# Mutating a Minibinder Against a NifB/NifX Family Protein

The starting design was a 76-residue, four-helix minibinder against a NifB/NifX family molybdenum-iron cluster-binding protein from Desulfobacterales.

Target sequence: MRVAVAVWKDRISPVFDVSRDILVLDIENGIITGKHGERFASDNSAHKLTRLAELRVQKLICGAISQPLADMLTSNGIKTLSFIAGGIEEVIAAYLAGNLPNPALSMPGCCSRRRRSRREVGLGRYRKNTWDTGETTNQKDK

Starting binder: NEISQEDLRYLLAAGVISLSKKSGISVSEIFKLLKKKKVRKLFSKSMLEYLEENGNGKVSEKRIEKALKEILEMPN

In silico complex, binder last:
């Protein structure tokens, strides 16, 4: 299985739409068998989709992503695990352990997560301002 | 708890996504617009109001501006 991780300064990149760097992982039986970096030539959505397809990426782990770009990836067979936050090594370890999505590695302001876990109260507007993509798919395993 | 600078960067990124959806302007174009100081100041003020209304504690405009300038460097 081939997984791409959107990276920026050793962390999950905050916004995939303008992210340039990815780490490509080959994973077999829960073990990383290959790892290399790739860099997009631009932040153009069609270019990024084409590159991910050429790299045979099956899943993208990223932070924030716009709905049009997420839909474009999904329509082309690339599953997204979005609104992830944290250090790259910590995120990869959690993914390999079957622990993503994980409350501790979710973007702050991710409304369905924040409502369940923490200090946000009476915040339907806050959730609405944050996301309506990827979050429901991120919570499937619960 | 006081919001960390890293979490603030993620919240600002979420704000850009929300703005993109409401305006129909692409995320990439919003990043270009935010390079203009006047646009950046308006966005920072809007984010400050949002964070205060939603119980994220008191966040200075300086912290928001710094975090925003940091994420604006990503496309490079």
């Amino acid at each position: 299985m081939r997984v791409a991780v959107a990276v920026w300064k050793d962390r999950i990149s905050p916004v995939f739409d303008v992210s340039r760097d990815i780490l490509v992982l080959d994973i077999e039986n829960g073990i990383i068998t290959g790892k290399h970096g790739e860099r997009f030539a631009s932040d153009n959505s069609a270019h990024k989709l084409t590159r991910l397809a050429e790299l045979r990426v099956q899943k993208l782990i990223c932070g924030a992503i716009s709905q049009p770009l997420a839909d474009m990836l999904t329509s082309n067979g690339i599953k997204t695990l979005s609104f992830i936050a944290g250090g790259i090594e910590e995120v990869i370890a959690a993914y390999l352990a079957g622990n993503l999505p994980n409350p501790a590695l979710s973007m702050p302001g991710c409304c369905s997560r924040r409502r369940r876990s923490r200090r946000e109260v009476g915040l339907g507007r806050y959730r609405k301002n944050t996301w309506d993509t990827g979050e429901t798919t991120n919570q499937k395993d619960k | 708890n006081e919001i960390s600078q890293e979490d603030l960067r993620y919240l600002l990124a979420a704000g850009v996504i929300s703005l993109s959806k409401k305006s129909g302007i692409s995320v990439s174009e919003i990043f270009k617009l935010l390079k203009k100081k006047k646009v950046r100041k308006l966005f920072s003020k809007s984010m400050l109001e949002y964070l205060e209304e939603n119980g994220n504690g008191k966040v200075s405009e300086k912290r928001i501006e710094k975090a925003l300038k940091e994420i604006l460097e990503m496309p490079n």

The binder laid its first helix across a largely nonpolar patch that included the target's Pro14, Val15, Met107 and Pro108. Its second helix met the target's Asp17 and Val18, while its fourth helix and tail reached Trp8, Arg20 and Arg39.

None of these binders was made or tested, so all structures and outcomes are computed. Each mutant was compared with its parent, the best design up to that point.

## 1. Alanine 13 to valine, phenylalanine 31 to leucine

Ala13, in helix 1, rested on the target's Pro14 and Val15, and Phe31, in helix 2, on its Val18. Engineered into the parent, these mutations were predicted to loosen binding greatly. The mutant could not be placed reliably on the target. Valine may have crowded a tight spot, or leucine may have covered too little of the target's Val18.

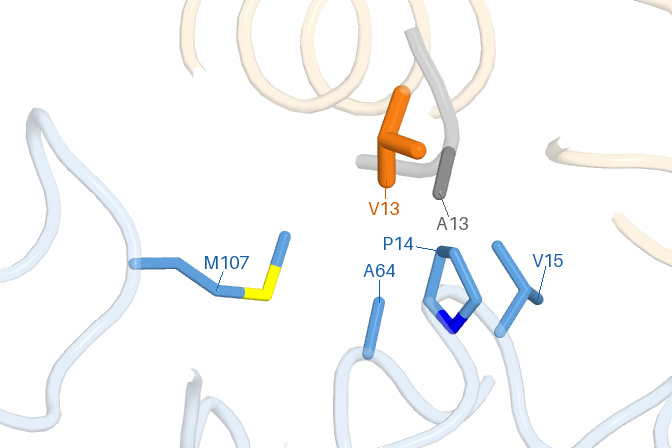
Alanine 13 to valine beside the target's Pro14, Val15, Ala64 and Met107, with the old side chain gray, the new one orange and target residues blue. The close-ups each come from a single predicted structure, whose polar contacts are dashed; the text counts only contacts that most of the models share.

## 2. Isoleucine 71 to valine

Ile71, in helix 4, only grazed the target's Pro14. Carrying valine, the modelled complex appeared far less stable than the parent. Val71 made no lasting contact, and the binder's tail lost its backbone hydrogen bonds to the target's Arg20 and Arg39. The missing methyl group may have helped position helix 4 and the tail.

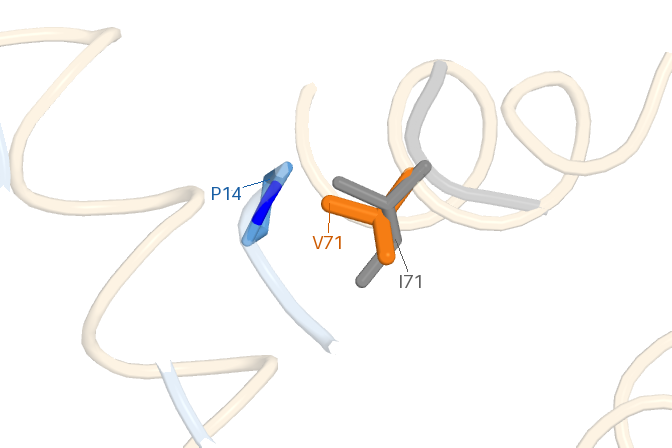
Isoleucine 71 to valine near the target's Pro14.

## 3. Glutamate 6 to phenylalanine, tyrosine 10 to aspartate, proline 75 to glutamate

In helix 1, Glu6 formed a salt bridge with the target's Arg11, while Tyr10 hydrogen-bonded to its Ile12 backbone and lay against Pro14, Ala85, Met107 and Pro108. The tail's Pro75 touched the target's Val18 and bonded through its backbone to Arg20. The predicted verdict was strongly destabilizing.

The binder shifted. Phe6 touched the target's Arg11 without a salt bridge, Asp10 kept only its Met107 and Pro108, and Glu75 approached its like-charged Asp43. Any of these could have hurt.

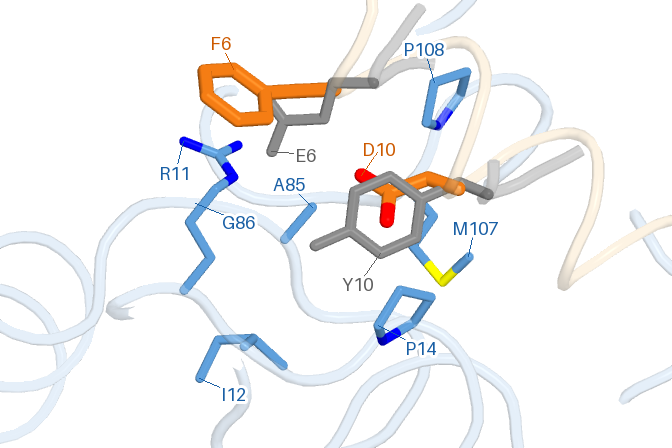
Tyrosine 10 to aspartate and glutamate 6 to phenylalanine among the target's Arg11, Ile12, Pro14, Met107 and Pro108.

## 4. Alanine 14 to tryptophan, asparagine 54 to arginine

Ala14, in helix 1, touched the target's Trp131, and Asn54, in helix 3, brushed its Tyr126. Together, the mutations were predicted to tighten binding, and this mutant became the parent.

Trp14 lay against the target's Phe83, Met107 and Cys110 and hydrogen-bonded to its Pro108 backbone. Arg54 merely skimmed the target's Gly109. Burial of the large ring is the likelier explanation, although neither mutation was tried alone.

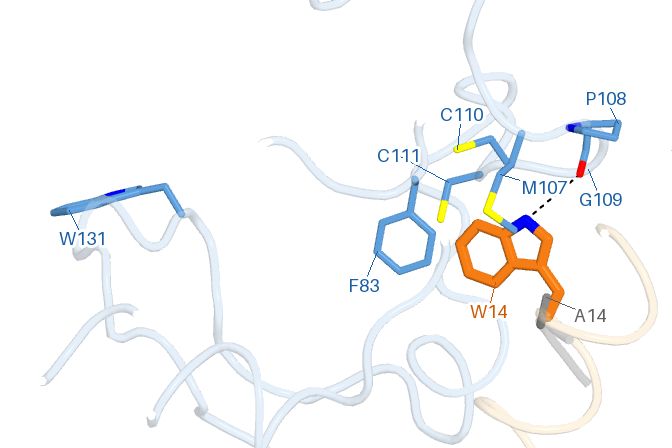
Alanine 14 to tryptophan with the target's Phe83, Met107, Pro108, Cys110 and Trp131.

## 5. Aspartate 7 to glutamine

Asp7, in helix 1, sat against the target's Pro108. With glutamine, the modelled complex appeared less stable than the parent. Gln7 kept that contact, but the binder moved. The contacts did not explain the loss.

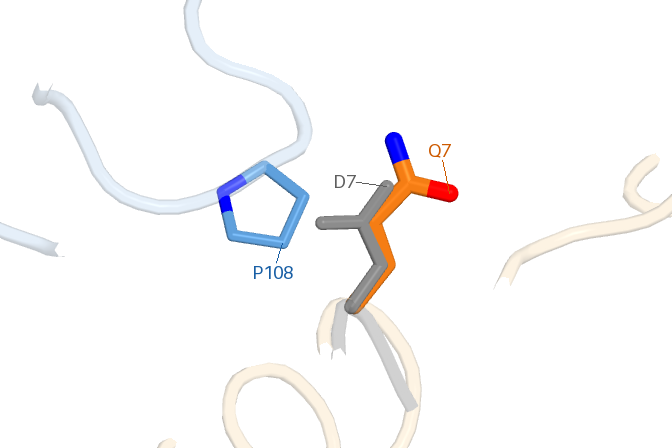
Aspartate 7 to glutamine beside the target's Pro108, with the old binder laid onto the new pose.

## 6. Arginine 9 to methionine, serine 28 to threonine

Arg9, in helix 1, leaned on the target's Trp8, and Ser28, in helix 2, hydrogen-bonded to its Asp43. This pair was predicted to be destabilizing for binding.

Met9 still met the target's Trp8, but Thr28 only brushed its Asp17, Val18 and Asp43, and the binder's Met74 lost contact with Val18. The missing hydrogen bond was a plausible cause.

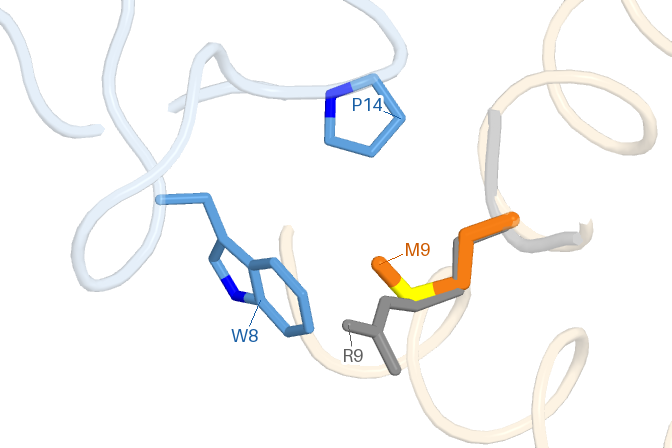
Arginine 9 to methionine near the target's Trp8 and Pro14, with the old binder laid onto the new pose.

## 7. Valine 27 to phenylalanine

Val27, in helix 2, rested against the target's Asp17. Placed in the parent, phenylalanine was predicted to weaken binding sharply. No dependable binding arrangement emerged, suggesting that the ring was too bulky for the space.

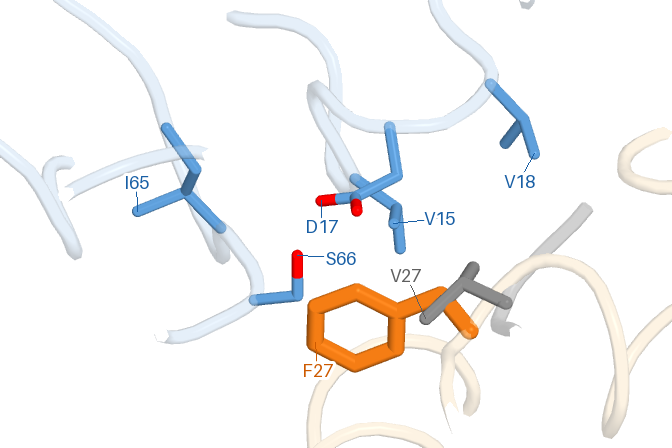
Valine 27 to phenylalanine near the target's Val15, Asp17, Val18, Ile65 and Ser66.

## 8. Leucine 11 to phenylalanine

Leu11, in helix 1, packed against the target's Pro108. The computed complex carrying phenylalanine looked less stable than the parent. The binder shifted, Phe11 scarcely reached the proline, and Trp14 lost the target's Met107. The rigid ring probably fitted less well than leucine, disturbing its neighbor.

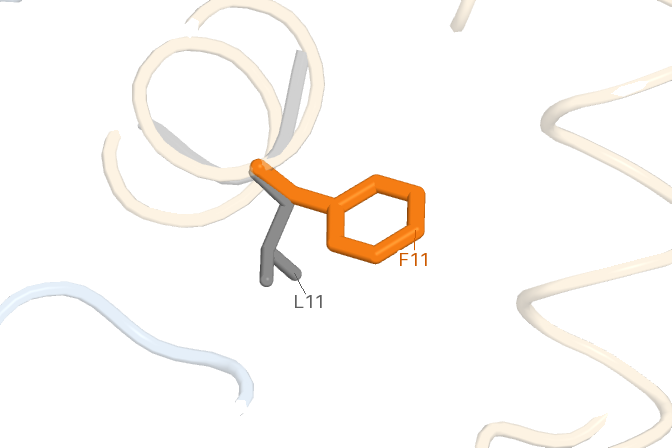
Leucine 11 to phenylalanine, with the old binder laid onto the new pose and no target residue close enough to be drawn.

## 9. Phenylalanine 31 to tyrosine

Phe31 covered the target's Val18, and this mutation added only a hydroxyl group. The predicted effect was strongly destabilizing.

Tyr31 kept the contact, but the binder moved: Ser28 lost its hydrogen bond to the target's Asp43, and Met74 left the target's Trp8 and Pro14. There may have been neither room nor a polar partner for the hydroxyl.

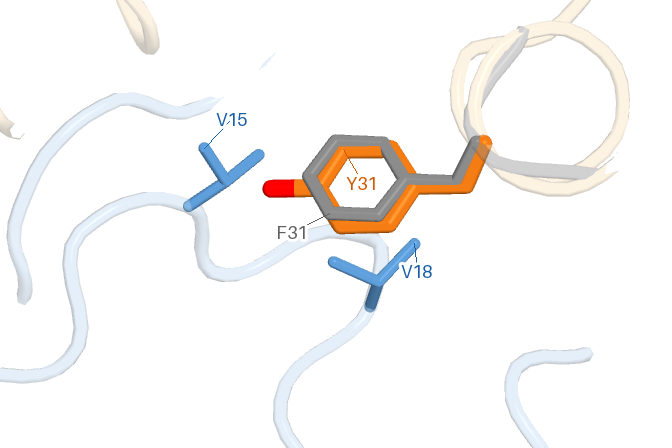
Phenylalanine 31 to tyrosine beside the target's Val15 and Val18, with the old binder laid onto the new pose.

## 10. Methionine 74 to isoleucine

Met74, in helix 4, lay among the target's Trp8, Pro14, Val15 and Val18. Introducing isoleucine was predicted to tighten binding, and the mutation was carried forward.

Ile74 kept the target's Trp8, Pro14 and Val18 but gave up Val15. The gain therefore seemed to come from fit: isoleucine is similar in bulk to methionine but has less flexibility to lose on binding.

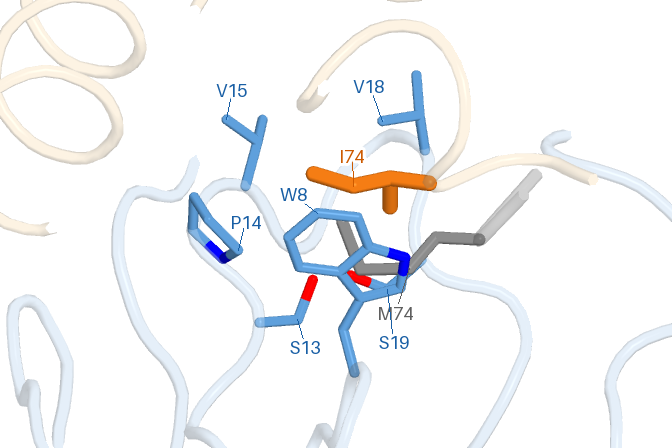
Methionine 74 to isoleucine among the target's Trp8, Pro14, Val15 and Val18.

## 11. Isoleucine 17 to phenylalanine, glutamate 53 to tyrosine

Ile17, in helix 1, lay along the target's Ala64, Ile65 and Ser66, while Glu53, in helix 3, grazed its Tyr126 and Arg127. With both mutations, the modelled complex appeared much less stable than the parent.

Phe17 kept the same partners and Tyr53 found no steady one. The binder shifted and made some new contacts, but Asp7 and Leu11 left the target's Pro108, and Tyr10 lost its bond to the target's Ile12. The larger ring at position 17 may have displaced helix 1.

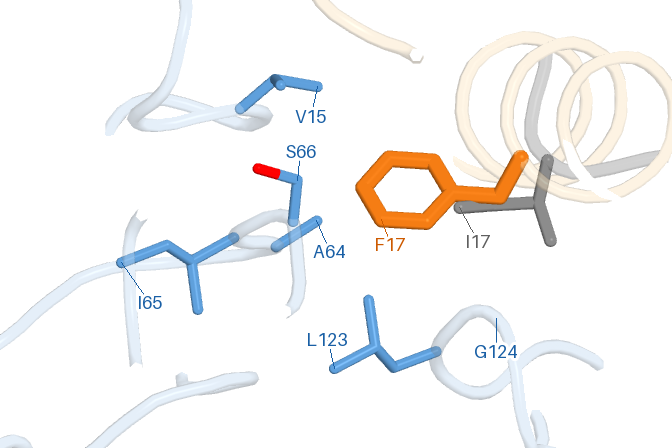
Isoleucine 17 to phenylalanine near the target's Ala64, Ile65 and Ser66, with the old binder laid onto the new pose.

## 12. Isoleucine 74 to valine

Ile74 nestled against the target's Trp8, Pro14 and Val18. Shortening it was predicted to be strongly destabilizing.

Val74 held no steady contact. In the shifted binder, Glu70 and Ile71 reached the target's Trp8 and Pro14 respectively, but the tail lost its Val18 and Arg39. Valine was probably too short, so branching alone could not account for isoleucine's advantage.

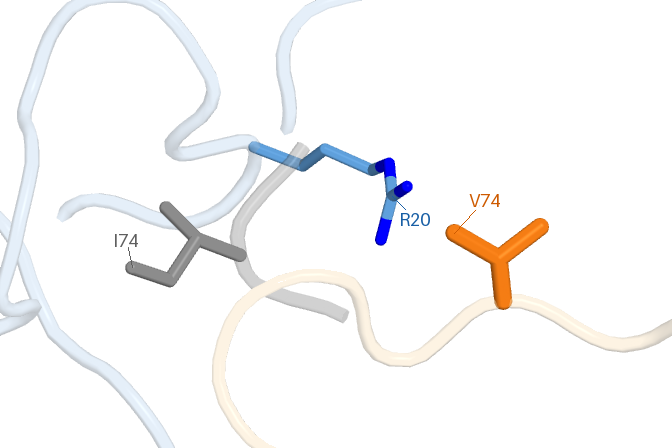
Isoleucine 74 to valine near the target's Arg20, with the old binder laid onto the new pose.

## 13. Glutamate 6 to methionine, glutamate 73 to phenylalanine

Glu6 paired with the target's Arg11, and Glu73, in helix 4, lightly touched its Trp8. Built into the parent, these mutations were predicted to loosen binding severely. The mutant's placement was uncertain. As in mutant 3, removing the charge at position 6 accompanied a large loss, but in neither case was it the only change.

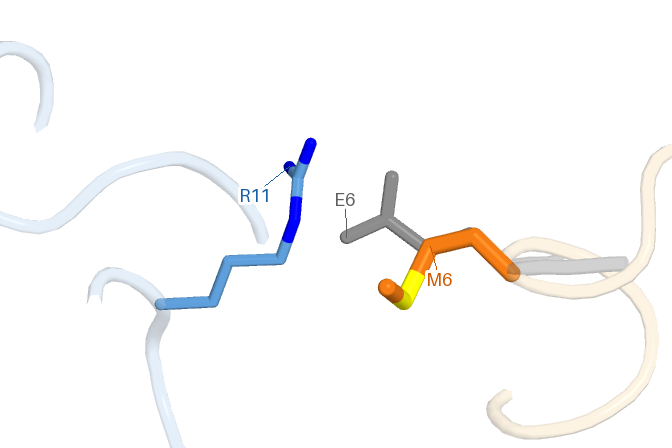
Glutamate 6 to methionine beside the target's Arg11.

## 14. Glycine 55 to aspartate

Gly55, in a binder loop, had no lasting target contact. Carrying aspartate, the modelled complex appeared about as stable as the parent, which was retained. The binder moved, but Asp55 also lacked a steady partner, which probably explains the indifference.

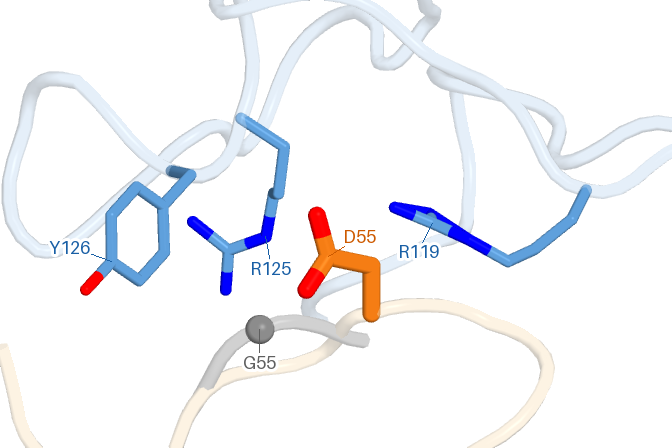
Glycine 55 to aspartate with the target's Arg119, Arg125 and Tyr126.

## 15. Arginine 9 to tryptophan, tryptophan 14 to methionine, serine 20 to histidine

All three positions lay in helix 1. Arg9 touched the target's Trp8, and Ser20 had no steady partner. Trp14 met the target's Phe83, Met107, Gly109 and Cys110 and bonded to its Pro108 backbone. The predicted verdict was stabilizing, and this mutant became the parent.

Trp9 spread across the target's Trp8, Lys9 and Arg11, His20 reached its Ser66, and Met14 kept only its Phe83 and Met107. As the binder shifted, Tyr10 gained a hydrogen bond to the target's Gly86 backbone, while Ile71 and Ile74 picked up its Trp8 and Ser19 respectively. Broader coverage may have outweighed the losses at position 14, though no single mutation could be credited.

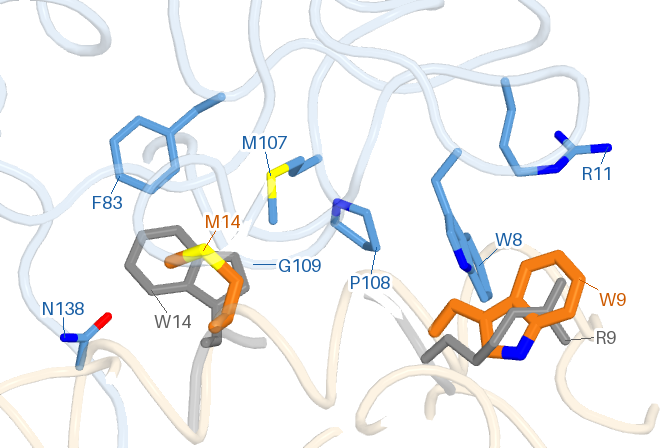
Tryptophan 14 to methionine and arginine 9 to tryptophan with the target's Trp8, Arg11, Phe83, Met107 and Pro108.

## 16. Aspartate 7 to glutamine, glutamate 70 to arginine

Asp7 touched the target's Pro108, and Glu70, in helix 4, its Trp8. Added to the parent, the pair was predicted to weaken binding greatly. No convincing complex was modelled. Gln7 had already been unfavorable alone, and Arg70 may have added repulsion from the target's Lys9.

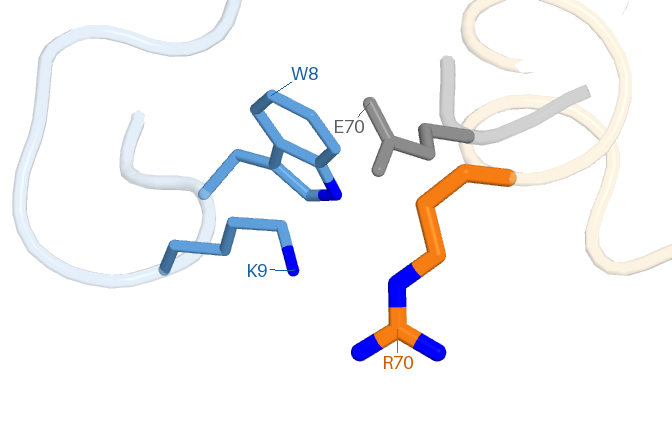
Glutamate 70 to arginine near the target's Trp8 and Lys9, with the mutant laid onto the parent's pose.

## 17. Leucine 19 to methionine, serine 28 to glutamine

Leu19, in helix 1, made no steady target contact, and Ser28 hydrogen-bonded to the target's Asp43. With these mutations, the computed complex looked about as stable as the parent, and they were not kept.

Met19 likewise had no steady partner. Gln28 hydrogen-bonded to the target's Ser45 and to the backbone of its Asp17 and Asp43. The cost of ordering and desolvating a longer polar side chain may have offset these bonds.

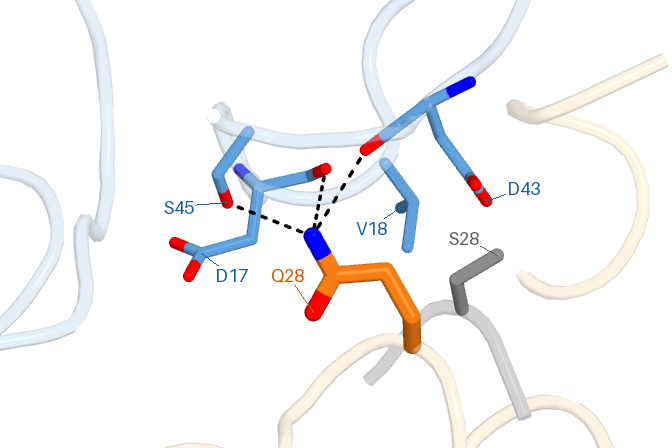
Serine 28 to glutamine among the target's Asp17, Val18, Asp43 and Ser45.

## What the target favored

The best design was mutant 15, which differed from the start by Trp9, Met14, His20, Arg54 and Ile74. It had a confidently modelled interface and was predicted to bind far better than the starting design.

Final binder: NEISQEDLWYLLAMGVISLHKKSGISVSEIFKLLKKKKVRKLFSKSMLEYLEERGNGKVSEKRIEKALKEILEIPN

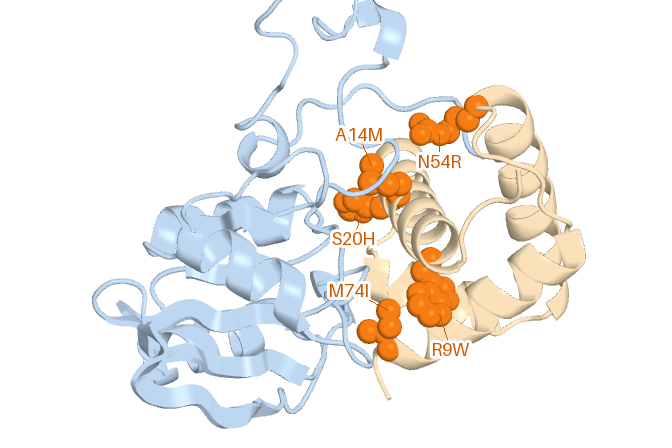
The final complex, with the target pale blue, the binder pale orange and side chains that differ from the start as orange spheres.

In helix 1, the predictions favored Tyr10, which combined nonpolar packing with hydrogen bonds to the target's backbone, and Asp7 and Leu11 against the target's Pro108. On evidence from combined mutations, they also favored a large hydrophobic residue at 14 facing the target's Phe83 and Met107, tryptophan at 9 over its Trp8, histidine at 20 beside its Ser66, and an acid at 6 opposite its Arg11. The same kind of evidence supported keeping Ala13 small and Ile17 aliphatic.

Elsewhere, the predictions favored a compact Val27, Phe31 over the target's Val18, and a hydrogen-bonding serine or glutamine at 28 near its Asp43. Helix 4 did best with isoleucine at both 71 and 74.

The clearest predicted hazards were aromatic rings at binder positions 11 and 27, a hydroxyl on Phe31, glutamine at 7, and shortening Ile71 or Ile74 to valine. Even one methyl or hydroxyl group could upset the modelled fit, while extra contacts did not always improve it.